# Side-chain replacements in a minibinder against a PRTase-CE domain-containing protein

The target was a PRTase-CE domain-containing protein from Hyphomicrobiales.

Target sequence: MRQELAESLLAKVMNWNAVKFGEEYARLNRIAILKYDEYQQFSPGRKFIESLVLWLRQFRTTGEREIAYEWMMKRLVFISSIEMRQLVESSYHDFVRPRLLDRAAAKLNCRPYEVRRITDSAEFKSSRRRSLFLGLSDGSRMDTFRRSAGLDNEQVWQAYEIGDFKAAGFLEDLRKSEQDEEARFESVFLIDDFTASGTSYFRMEAGQPKGKVFKAIDQIHQHEQFISPDCQFYLILYVATQRSLDYLREQLTPYFESIGRTPPVPIAIYTLSEETAADLGRQPDAAFMALVLGDDYYRKRGMDSHELKGGTEDMKRGYAGCSLPVVLVHNTPNNSLYLLWANEPDSVRGLFPRITRHKDA

Starting binder sequence: MTIYINFDDKADMIDGALREIERNGIEVDLDDARLFIFYLQRRFFSSSPDDPSVIRLRLRDDDGRVHDFIFIRRRR

Computed backbone of the complex, before any changes:
């Protein structure tokens, strides 16, 4: 769809006069150029305004279109490439480095405010080298993290790819680098990009721990020489809801205590408040949720086993009922409202269609 | 310079900031504008229970000049 055609159709779809159209298009074009045109899952040559026209056009009445438009303008949370890179780079400087300084200060028996002395010390260099950084998914962007932090390849990896051979290699490299046959990792930083409910990271099912954090810890403990007895664990999300951080804190505490370790306090570089989720008790969410929760704009389908673990009967409010207005530049999380990410061209269209990369395995 | 923007919601903050950048001829590269808007988004969706009525952010333009943006929440 050519740009001029999309502009003309938008005015017609919304039944805007020339004055109203001029005002709204100026607003839309400014934010589209800055953010929304970057969405990576748009079809080649398609931009945000075209997607918006197609999205609004599917609603049956002008009233419904105004509701959707207003909700999008007021509530959408989009995280662009430069913004995600800023979060990745901030994670080392704002969170990792202070913790390494604290460990080194304890070894030096000096006060944490002696930053230059600590930074120049062998104790800091050792504490930094004895740290392991594990990405919990491909979205962790661990290569960007490693480069921004100036870390070695032998201390940065993907948690789901650690096996006996790789773990032994990391330990061997550590001991060679430290010239200490007894060296072990003293800090383990678990890192990922986004969580809305937290359940994919940790949960109890029928009395058994599950999730990406559990799997990483379980793998580490299968290699008893890998970490020191006083190893500290950290969990860092680039983006997380307050709900998910609270959930993870509550769930991880008894688990870590049961294995004799200090529980990490999960943190996010960008914490989304509870008010971020769509709420039937307030506008503009209440009006938009009438569209979301109805059947007119929802493709009825069976739910797969992963979706069912979210505990809802459908995906209208997104996975686990998270009800988010969130879009990431690389894809829309299924924790967001279905009307944002739907990808059913013959039925229901999302504003930022989600691509599910089903590995045929 | 100091720029005042009244807001009720995220859209007011973002559009107000971008409009004032244009109106005052503030020259910034695209990535600096993106990051400025990102910080506004983060402040708007923060979990502060006593959400302050005033948000202050600084923007450095291409000439090194600093512009103070003061966002003031409208009373309810």
């Amino acid at each position: 769809m050519r740009q001029e055609l999309a502009e003309s159709l938008l005015a017609k779809v919304m039944n805007w006069n020339a004055v109203k159209f001029g005002e709204e298009y100026a607003r839309l074009n400014r934010i589209a150029i800055l953010k929304y045109d970057e969405y990576q899952q748009f079809s080649p040559g398609r931009k945000f305004i075209e997607s918006l026209v197609l999205w609004l056009r599917q609603f049956r009445t002008t009233g419904e279109r105004e509701i959707a438009y207003e909700w999008m303008m007021k509530r959408l949370v989009f995280i662009s490439s430069i913004e995600m890179r800023q979060l990745v780079e901030s994670s080392y400087h704002d969170f990792v480095r202070p913790r390494l300084l604290d460990r080194a200060a304890a070894k030096l028996n000096c006060r944490p405010y002696e930053v230059r002395r600590i930074t120049d010390s062998a104790e800091f260099k050792s504490s930094r080298r004895r740290s392991l950084f594990l990405g919990l998914s491909d979205g962790s962007r661990m290569d960007t993290f490693r480069r921004s932090a100036g870390l070695d390849n032998e201390q940065v990896w993907q948690a789901y790819e650690i096996g006996d051979f790789k773990a032994a290699g990391f330990l061997e490299d550590l001991r060679k680098s430290e010239q200490d046959e007894e060296a072990r990792f003293e800090s383990v930083f678990l890192i990922d990009d986004f969580t809305a409910s937290g359940t994919s990271y940790f949960r109890m099912e029928a009395g058994q721990p599950k999730g990406k954090v559990f799997k990483a810890i379980d793998q580490i403990h299968q290699h008893e020489q890998f970490i020191s007895p006083d190893c500290q664990f950290y969990l860092i999300l680039y983006v997380a809801t307050q709900r998910s951080l609270d959930y993870l804190r509550e769930q991880l505490t008894p688990y870590f205590e049961s294995i004799g370790r200090t529980p990490p306090v999960p943190i996010a570089i960008y914490t989304l408040s509870e008010e971020t989720a769509a709420d039937l008790g307030r506008q503009p969410d209440a009006a938009f949720m009438a569209l979301v929760l109805g059947d007119d704009y929802y493709r009825k389908r069976g739910m797969d086993s992963h979706e069912l673990k979210g505990g809802t009967e459908d995906m209208k409010r997104g996975y686990a009922g998270c009800s988010l207005p969130v879009v990431l530049v690389h894809n829309t999380p299924n924790n967001s409202l279905y009307l944002l990410w739907a990808n059913e061209p013959d039925s229901v269209r999302g504003l930022f269609p989600r691509i599910t990369r089903h590995k045929d395995a | 310079m100091t720029i005042y923007i009244n807001f009720d919601d995220k859209a007011d903050m973002i559009d107000g900031a971008l409009r004032e950048i244009e109106r005052n001829g503030i020259e910034v590269d695209l990535d600096d504008a993106r990051l400025f808007i990102f910080y506004l988004q983060r402040r708007f969706f923060s979990s502060s229970p006593d959400d302050p009525s005033v948000i202050r952010l600084r923007l450095r333009d291409d000439d090194g000049r600093v512009h103070d943006f003061i966002f003031i929440r409208r009373r309810r």

All structures and outcomes described here were computed, and none was tested experimentally.

## K10->D + L30->N

Judged against the starting design, the first parent sequence, K10->D + L30->N reduced predicted binding. In binder helix 1, K10 had rested against target R75 and hydrogen-bonded to the backbone of target L76. Aspartate, shorter and unable to donate that bond, kept neither contact, and binder D9 lost its salt bridge to target K74. In helix 2, N30 still met target L34. Position 10 was therefore the likelier cause, though it was not isolated. Neither replacement was kept.

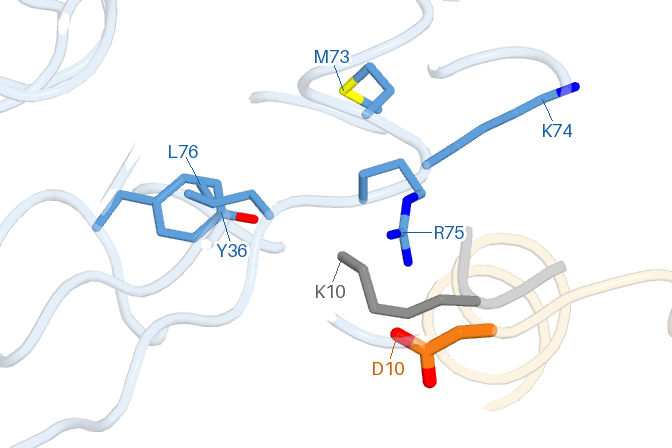
K10->D, with the old side chain in gray, the new one in orange, and target residues including K74, R75 and L76 in blue. Dashes in these pictures mark polar contacts in a single prediction; the description keeps to bonds found in a majority of the models.

## Q41->R

Placed in the parent sequence, Q41->R shifted modelled binding unfavorably and was discarded. Q41, in helix 2, had hydrogen-bonded to target K35 and lain against target V77. Arginine gave up both contacts and brought a positive charge close to K35, so repulsion plausibly contributed. Binder F38 and F45 also lost contact with target I79 and V77, respectively.

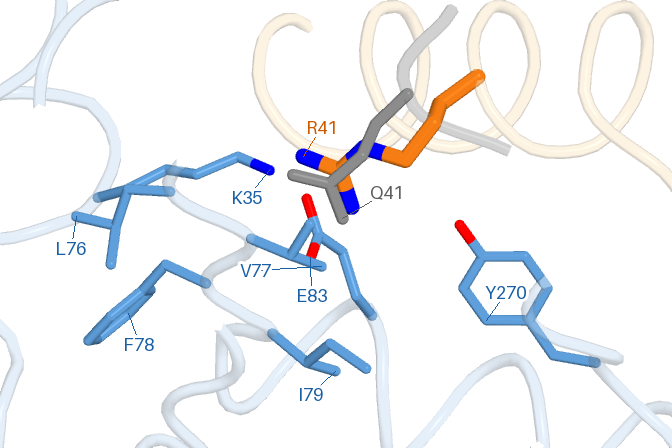
Q41->R among target residues including K35, V77 and I79.

## L30->K

Introduced into the binder, L30->K improved the predicted affinity, and this variant became the parent sequence. Leucine had sat against target L34, whereas lysine only grazed target I33 and L34. Binder L18 gained contact with target I31, and binder A33 with target L34, but binder R34 and Q41 each lost a hydrogen bond. These mixed changes did not clearly explain the gain.

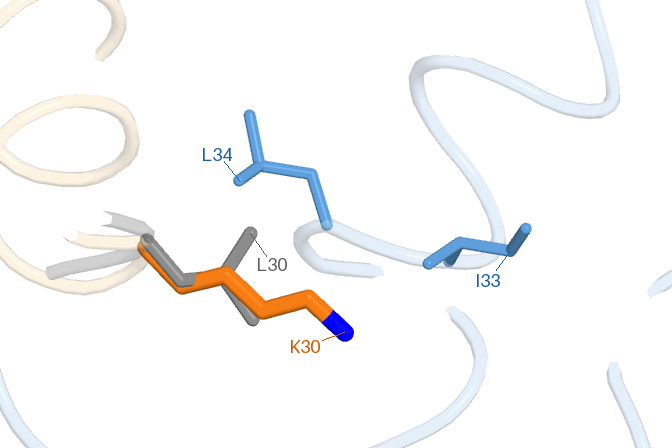
L30->K beside target I33 and L34.

## A33->N + F45->R

Carrying A33->N + F45->R, the binder was essentially unchanged in computed binding, so the parent sequence stayed. N33 met target L34 as alanine had. Farther along helix 2, F45 had contacted target R75, V77 and T276 and made a backbone hydrogen bond to target S273, while arginine merely brushed target S273 and E275. New hydrogen bonds, from binder S46 to target E275 and binder Q41 to target Y270, may have offset the loss of the ring.

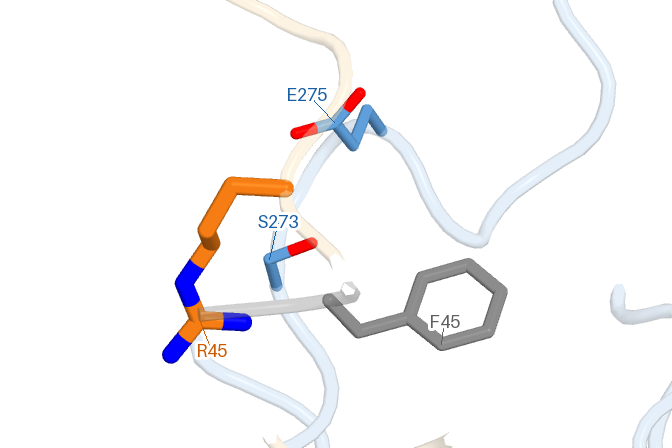
F45->R near target S273 and E275, with the old binder superimposed on the new pose.

## A33->L

The predicted effect of A33->L was neutral, and the replacement was not adopted here. Both alanine and leucine touched target L34 from helix 2, so the larger side chain found no new partner. Binder L18 lost its contact with target I31.

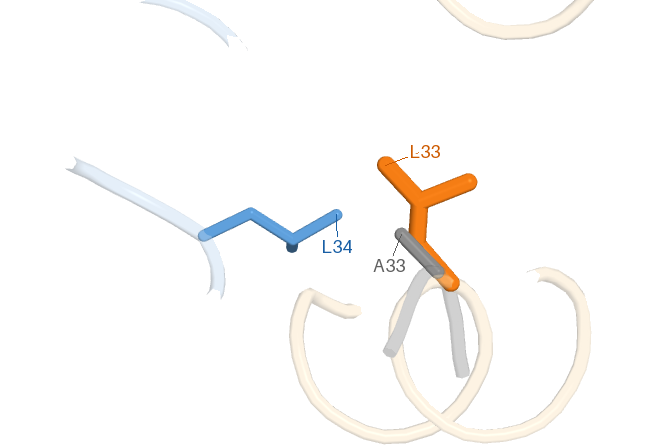
A33->L next to target L34.

## R34->H + Q41->F

In the parent sequence, R34->H + Q41->F weakened modelled binding, and the pair was dropped. Binder R34, in helix 2, had formed a salt bridge with target E38 and a hydrogen bond to the backbone of target L34. Histidine traded these for hydrogen bonds to target S80 and E83, while staying against target L34 and I82. F41 lost glutamine's contact with target V77 and found no other. Salt bridges from binder D9 to target K74 and binder D15 to target R27 also disappeared. Either replacement could have been responsible.

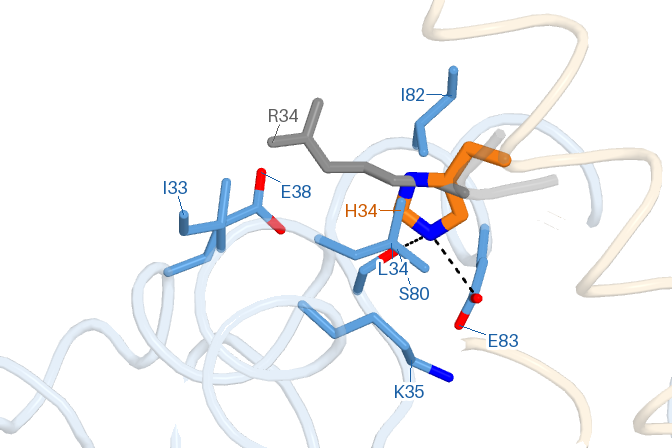
R34->H with target residues including L34, E38, S80 and E83.

## R34->S + S53->L

R34->S + S53->L gave a higher predicted affinity, and both replacements entered the parent sequence. Serine kept contact with target L34 and hydrogen-bonded to target S80 and E83. Arginine's salt bridge to target E38 was lost, but binder K30 took it over and settled against target L34, while binder D12 paired with target R27. Position 53, in strand 2, had no lasting target contact before or after.

A small hydroxyl side chain may have suited this polar spot. However, histidine had reached the same partners in a poorer variant, so those bonds alone did not account for the result, and a contribution from L53 remained possible.

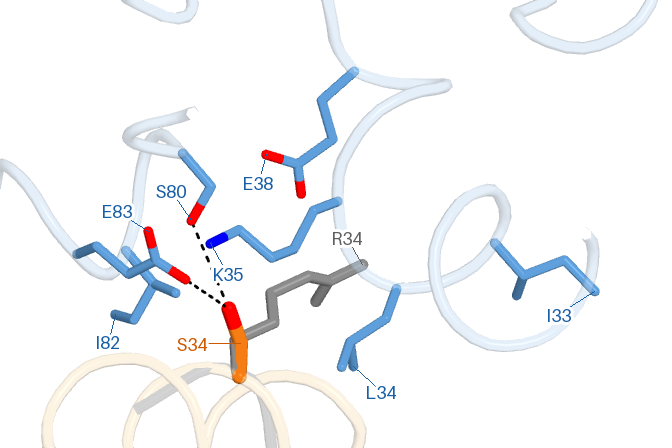
R34->S with target residues including L34, E38, S80 and E83.

## D12->E + A33->L

With D12->E + A33->L, the binder was improved in computed binding, and both replacements were carried forward. In helix 1, E12 lost the salt bridge that aspartate had made to target R27. L33 rested against target L34, which alanine had scarcely reached in this parent. Binder A11 gained contact with target K74, and binder Q41 and F45 gained hydrogen bonds to the target backbone at F78 and S273, although binder K30 lost its bridge to target E38.

Since A33->L alone had been neutral earlier, the gain could have come from E12, from the pairing, or from leucine's new setting beside binder S34.

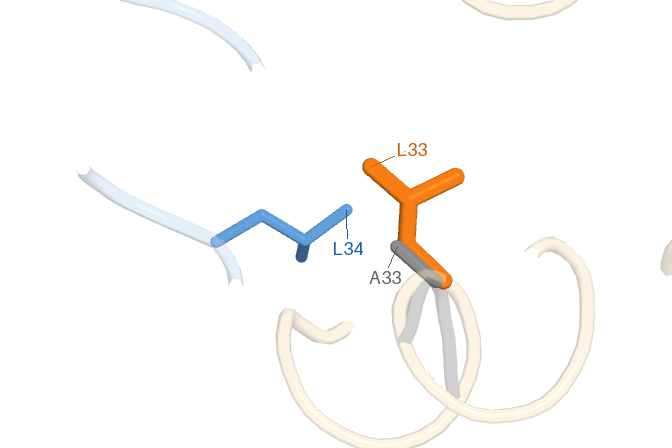
A33->L beside target L34.

## P49->F + D62->L

Relative to the parent sequence, P49->F + D62->L had a neutral effect on predicted binding and was not kept. Both positions lay in binder loops. F49 retained proline's contacts with target E275 and R282 and added a backbone hydrogen bond to E275, while position 62 engaged nothing on the target. Binder S48 gained a hydrogen bond to target E275, but binder S34 lost its bond to target E83, perhaps an even exchange.

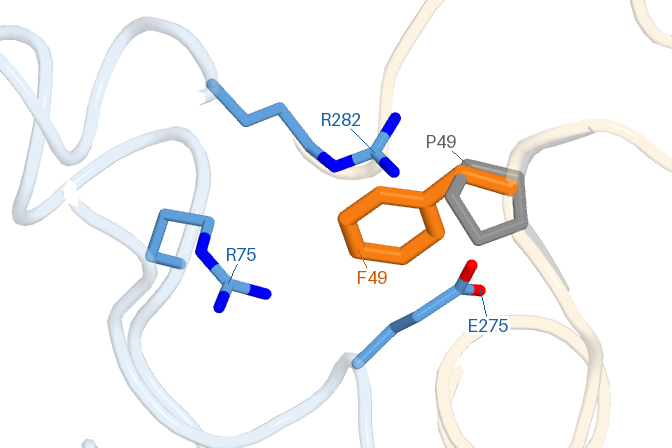
P49->F near target R75, E275 and R282.

## Y39->A

Y39->A left modelled binding about where it was, and the parent sequence was retained. Although position 39 belonged to helix 2, neither side chain engaged the target consistently, which probably explained why the ring was dispensable.

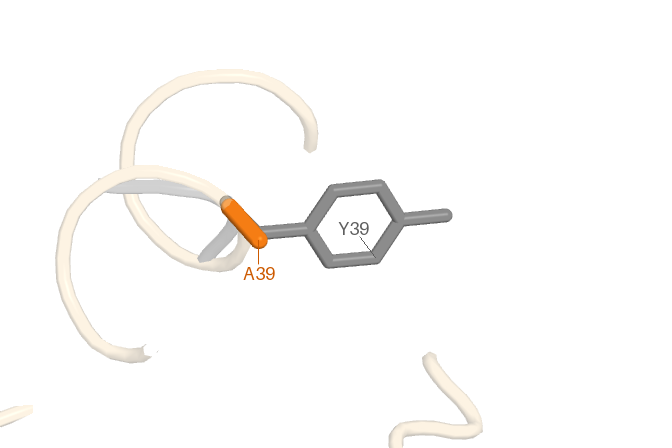
Y39->A, with no target residue near enough to draw.

## D31->E + R42->F

Introducing D31->E + R42->F into helix 2 compromised the predicted affinity, and both were discarded. E31 stayed against target I82 and added a salt bridge to target R85. F42 still met target Y270, but its ring could not reproduce arginine's hydrogen bond to the backbone of target I269. Binder F38 also lost contact with target I79, and binder D50 lost its bridge to target R282. These losses apparently outweighed the new charge pair, though neither replacement was tested alone.

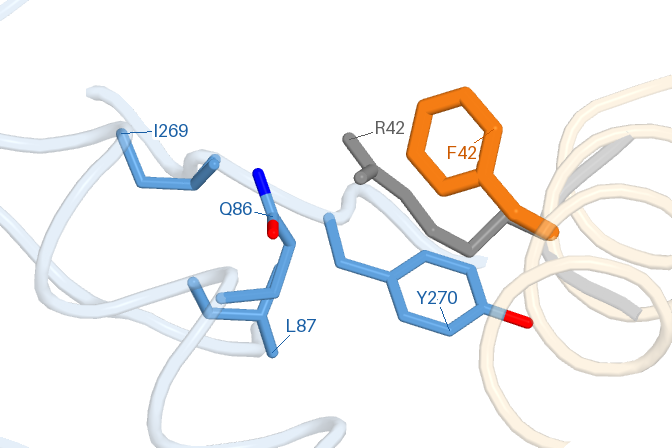
R42->F with target Q86, L87, I269 and Y270.

## P49->F + I72->R

The binder bearing P49->F + I72->R roughly matched the parent sequence in expected binding and did not replace it. F49 again kept proline's partners and added a backbone hydrogen bond to target E275. Binder S48 also bonded to E275, but the negative charge of binder D50 now lay near that glutamate, possibly cancelling the benefit. Position 72, in strand 3, made no persistent target contact with either side chain.

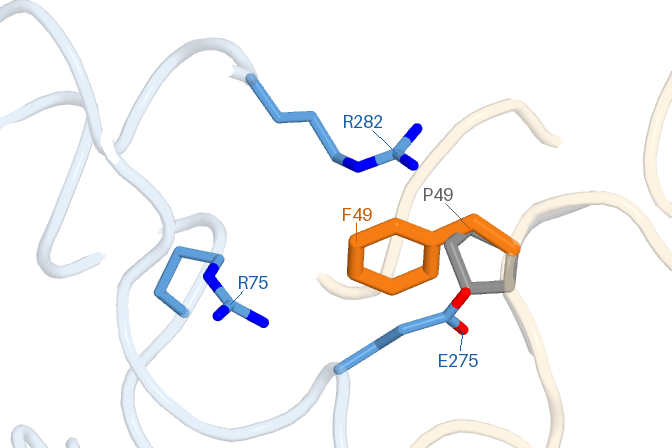
P49->F alongside target R75, E275 and R282.

## F44->Y + P49->F

The computed effect of F44->Y + P49->F on binding was neutral, leaving the parent sequence in place. Neither ring at position 44, in helix 2, held a target contact. F49 lay against target E275 and R282 as proline had, and binder S48 again bonded to E275. Across its pairings, phenylalanine seemed to offer this surface little beyond proline.

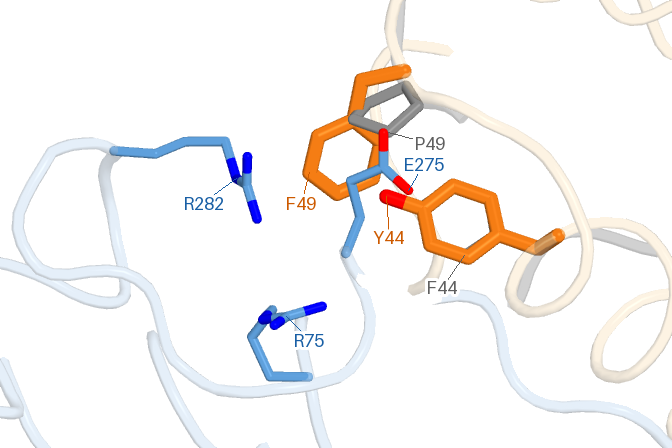
F44->Y + P49->F, shown with target R75, E275 and R282.

## D62->L

Placed alone in the parent sequence, D62->L did not appreciably shift predicted binding and was not adopted. This loop position remained without a target partner. Binder S34 lost its hydrogen bond to target E83, suggesting that this bond was not essential.

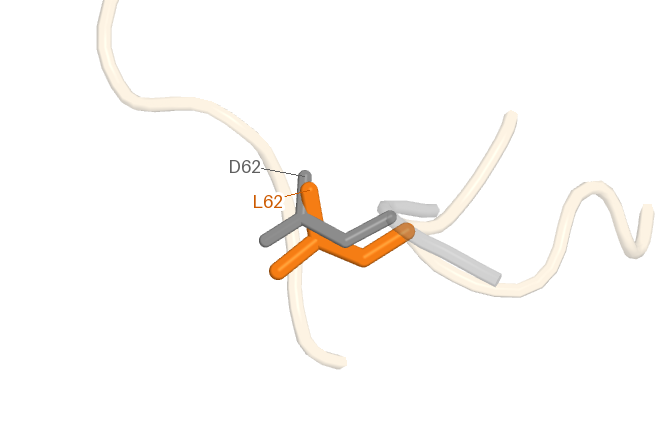
D62->L, with no target residue close enough to show.

## K10->R + L35->K

K10->R + L35->K severely compromised the predicted affinity, and the variant was rejected. R10 kept the hydrogen bond to the backbone of target L76 and added others to target Y36 and the backbone of target M72 and M73, but lost contact with target K74. In helix 2, L35 had nestled against target I82, E83 and Q86, whereas lysine retained only Q86. Binder A11, S34 and Q41 lost contacts too.

Putting a charge where leucine had fitted was a plausible cause, although R10 could have shared the blame. Extra hydrogen bonds did not rescue the variant.

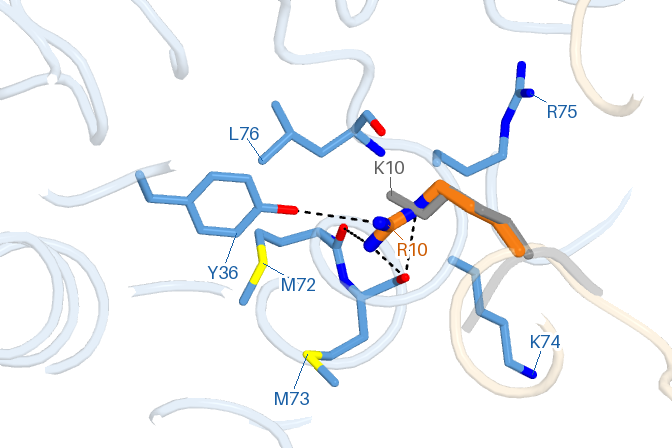
K10->R with target residues including Y36, M72, M73 and L76.

## The final design

The best design carried D12->E + L30->K + A33->L + R34->S + S53->L. Its predicted binding was far better than that of the starting design, and its interface was modelled with confidence.

Final binder sequence: MTIYINFDDKAEMIDGALREIERNGIEVDKDDLSLFIFYLQRRFFSSSPDDPLVIRLRLRDDDGRVHDFIFIRRRR

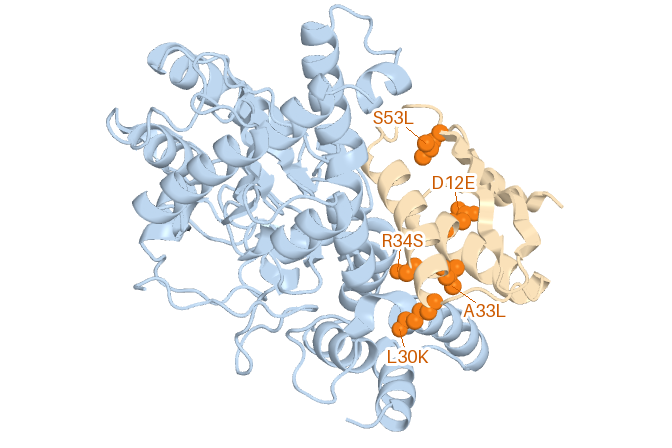
The final complex, with the target in pale blue, the binder in pale orange and the replaced side chains as orange spheres.

## What the predictions favored

Binder helix 2 carried much of the interface. The predictions favored hydrophobic side chains at binder L33 and I37 against target L34, at binder L35 against target I82, and at binder F38 against target I79, L87 and Y270. Binder F45 covered target V77, although a variant with arginine there was tolerated.

Among polar positions, the favored binder had lysine at 30, a small hydroxyl at 34 near target E83, and neutral glutamine at 41 beside target K35. Long hydrogen-bond donors, binder K10 and R42, reached the target backbone at L76 and I269. Acidic binder residues D9, D15, E22 and D50 complemented the target's basic K74, R27, R30 and R282.

The clearest thing to avoid was arginine at binder position 41. Paired replacements also cautioned, less directly, against a charge at 35, aspartate at 10, and phenylalanine at 41 or 42. The replacements tried at 39, 44, 49, 62 and 72 offered no predicted gain.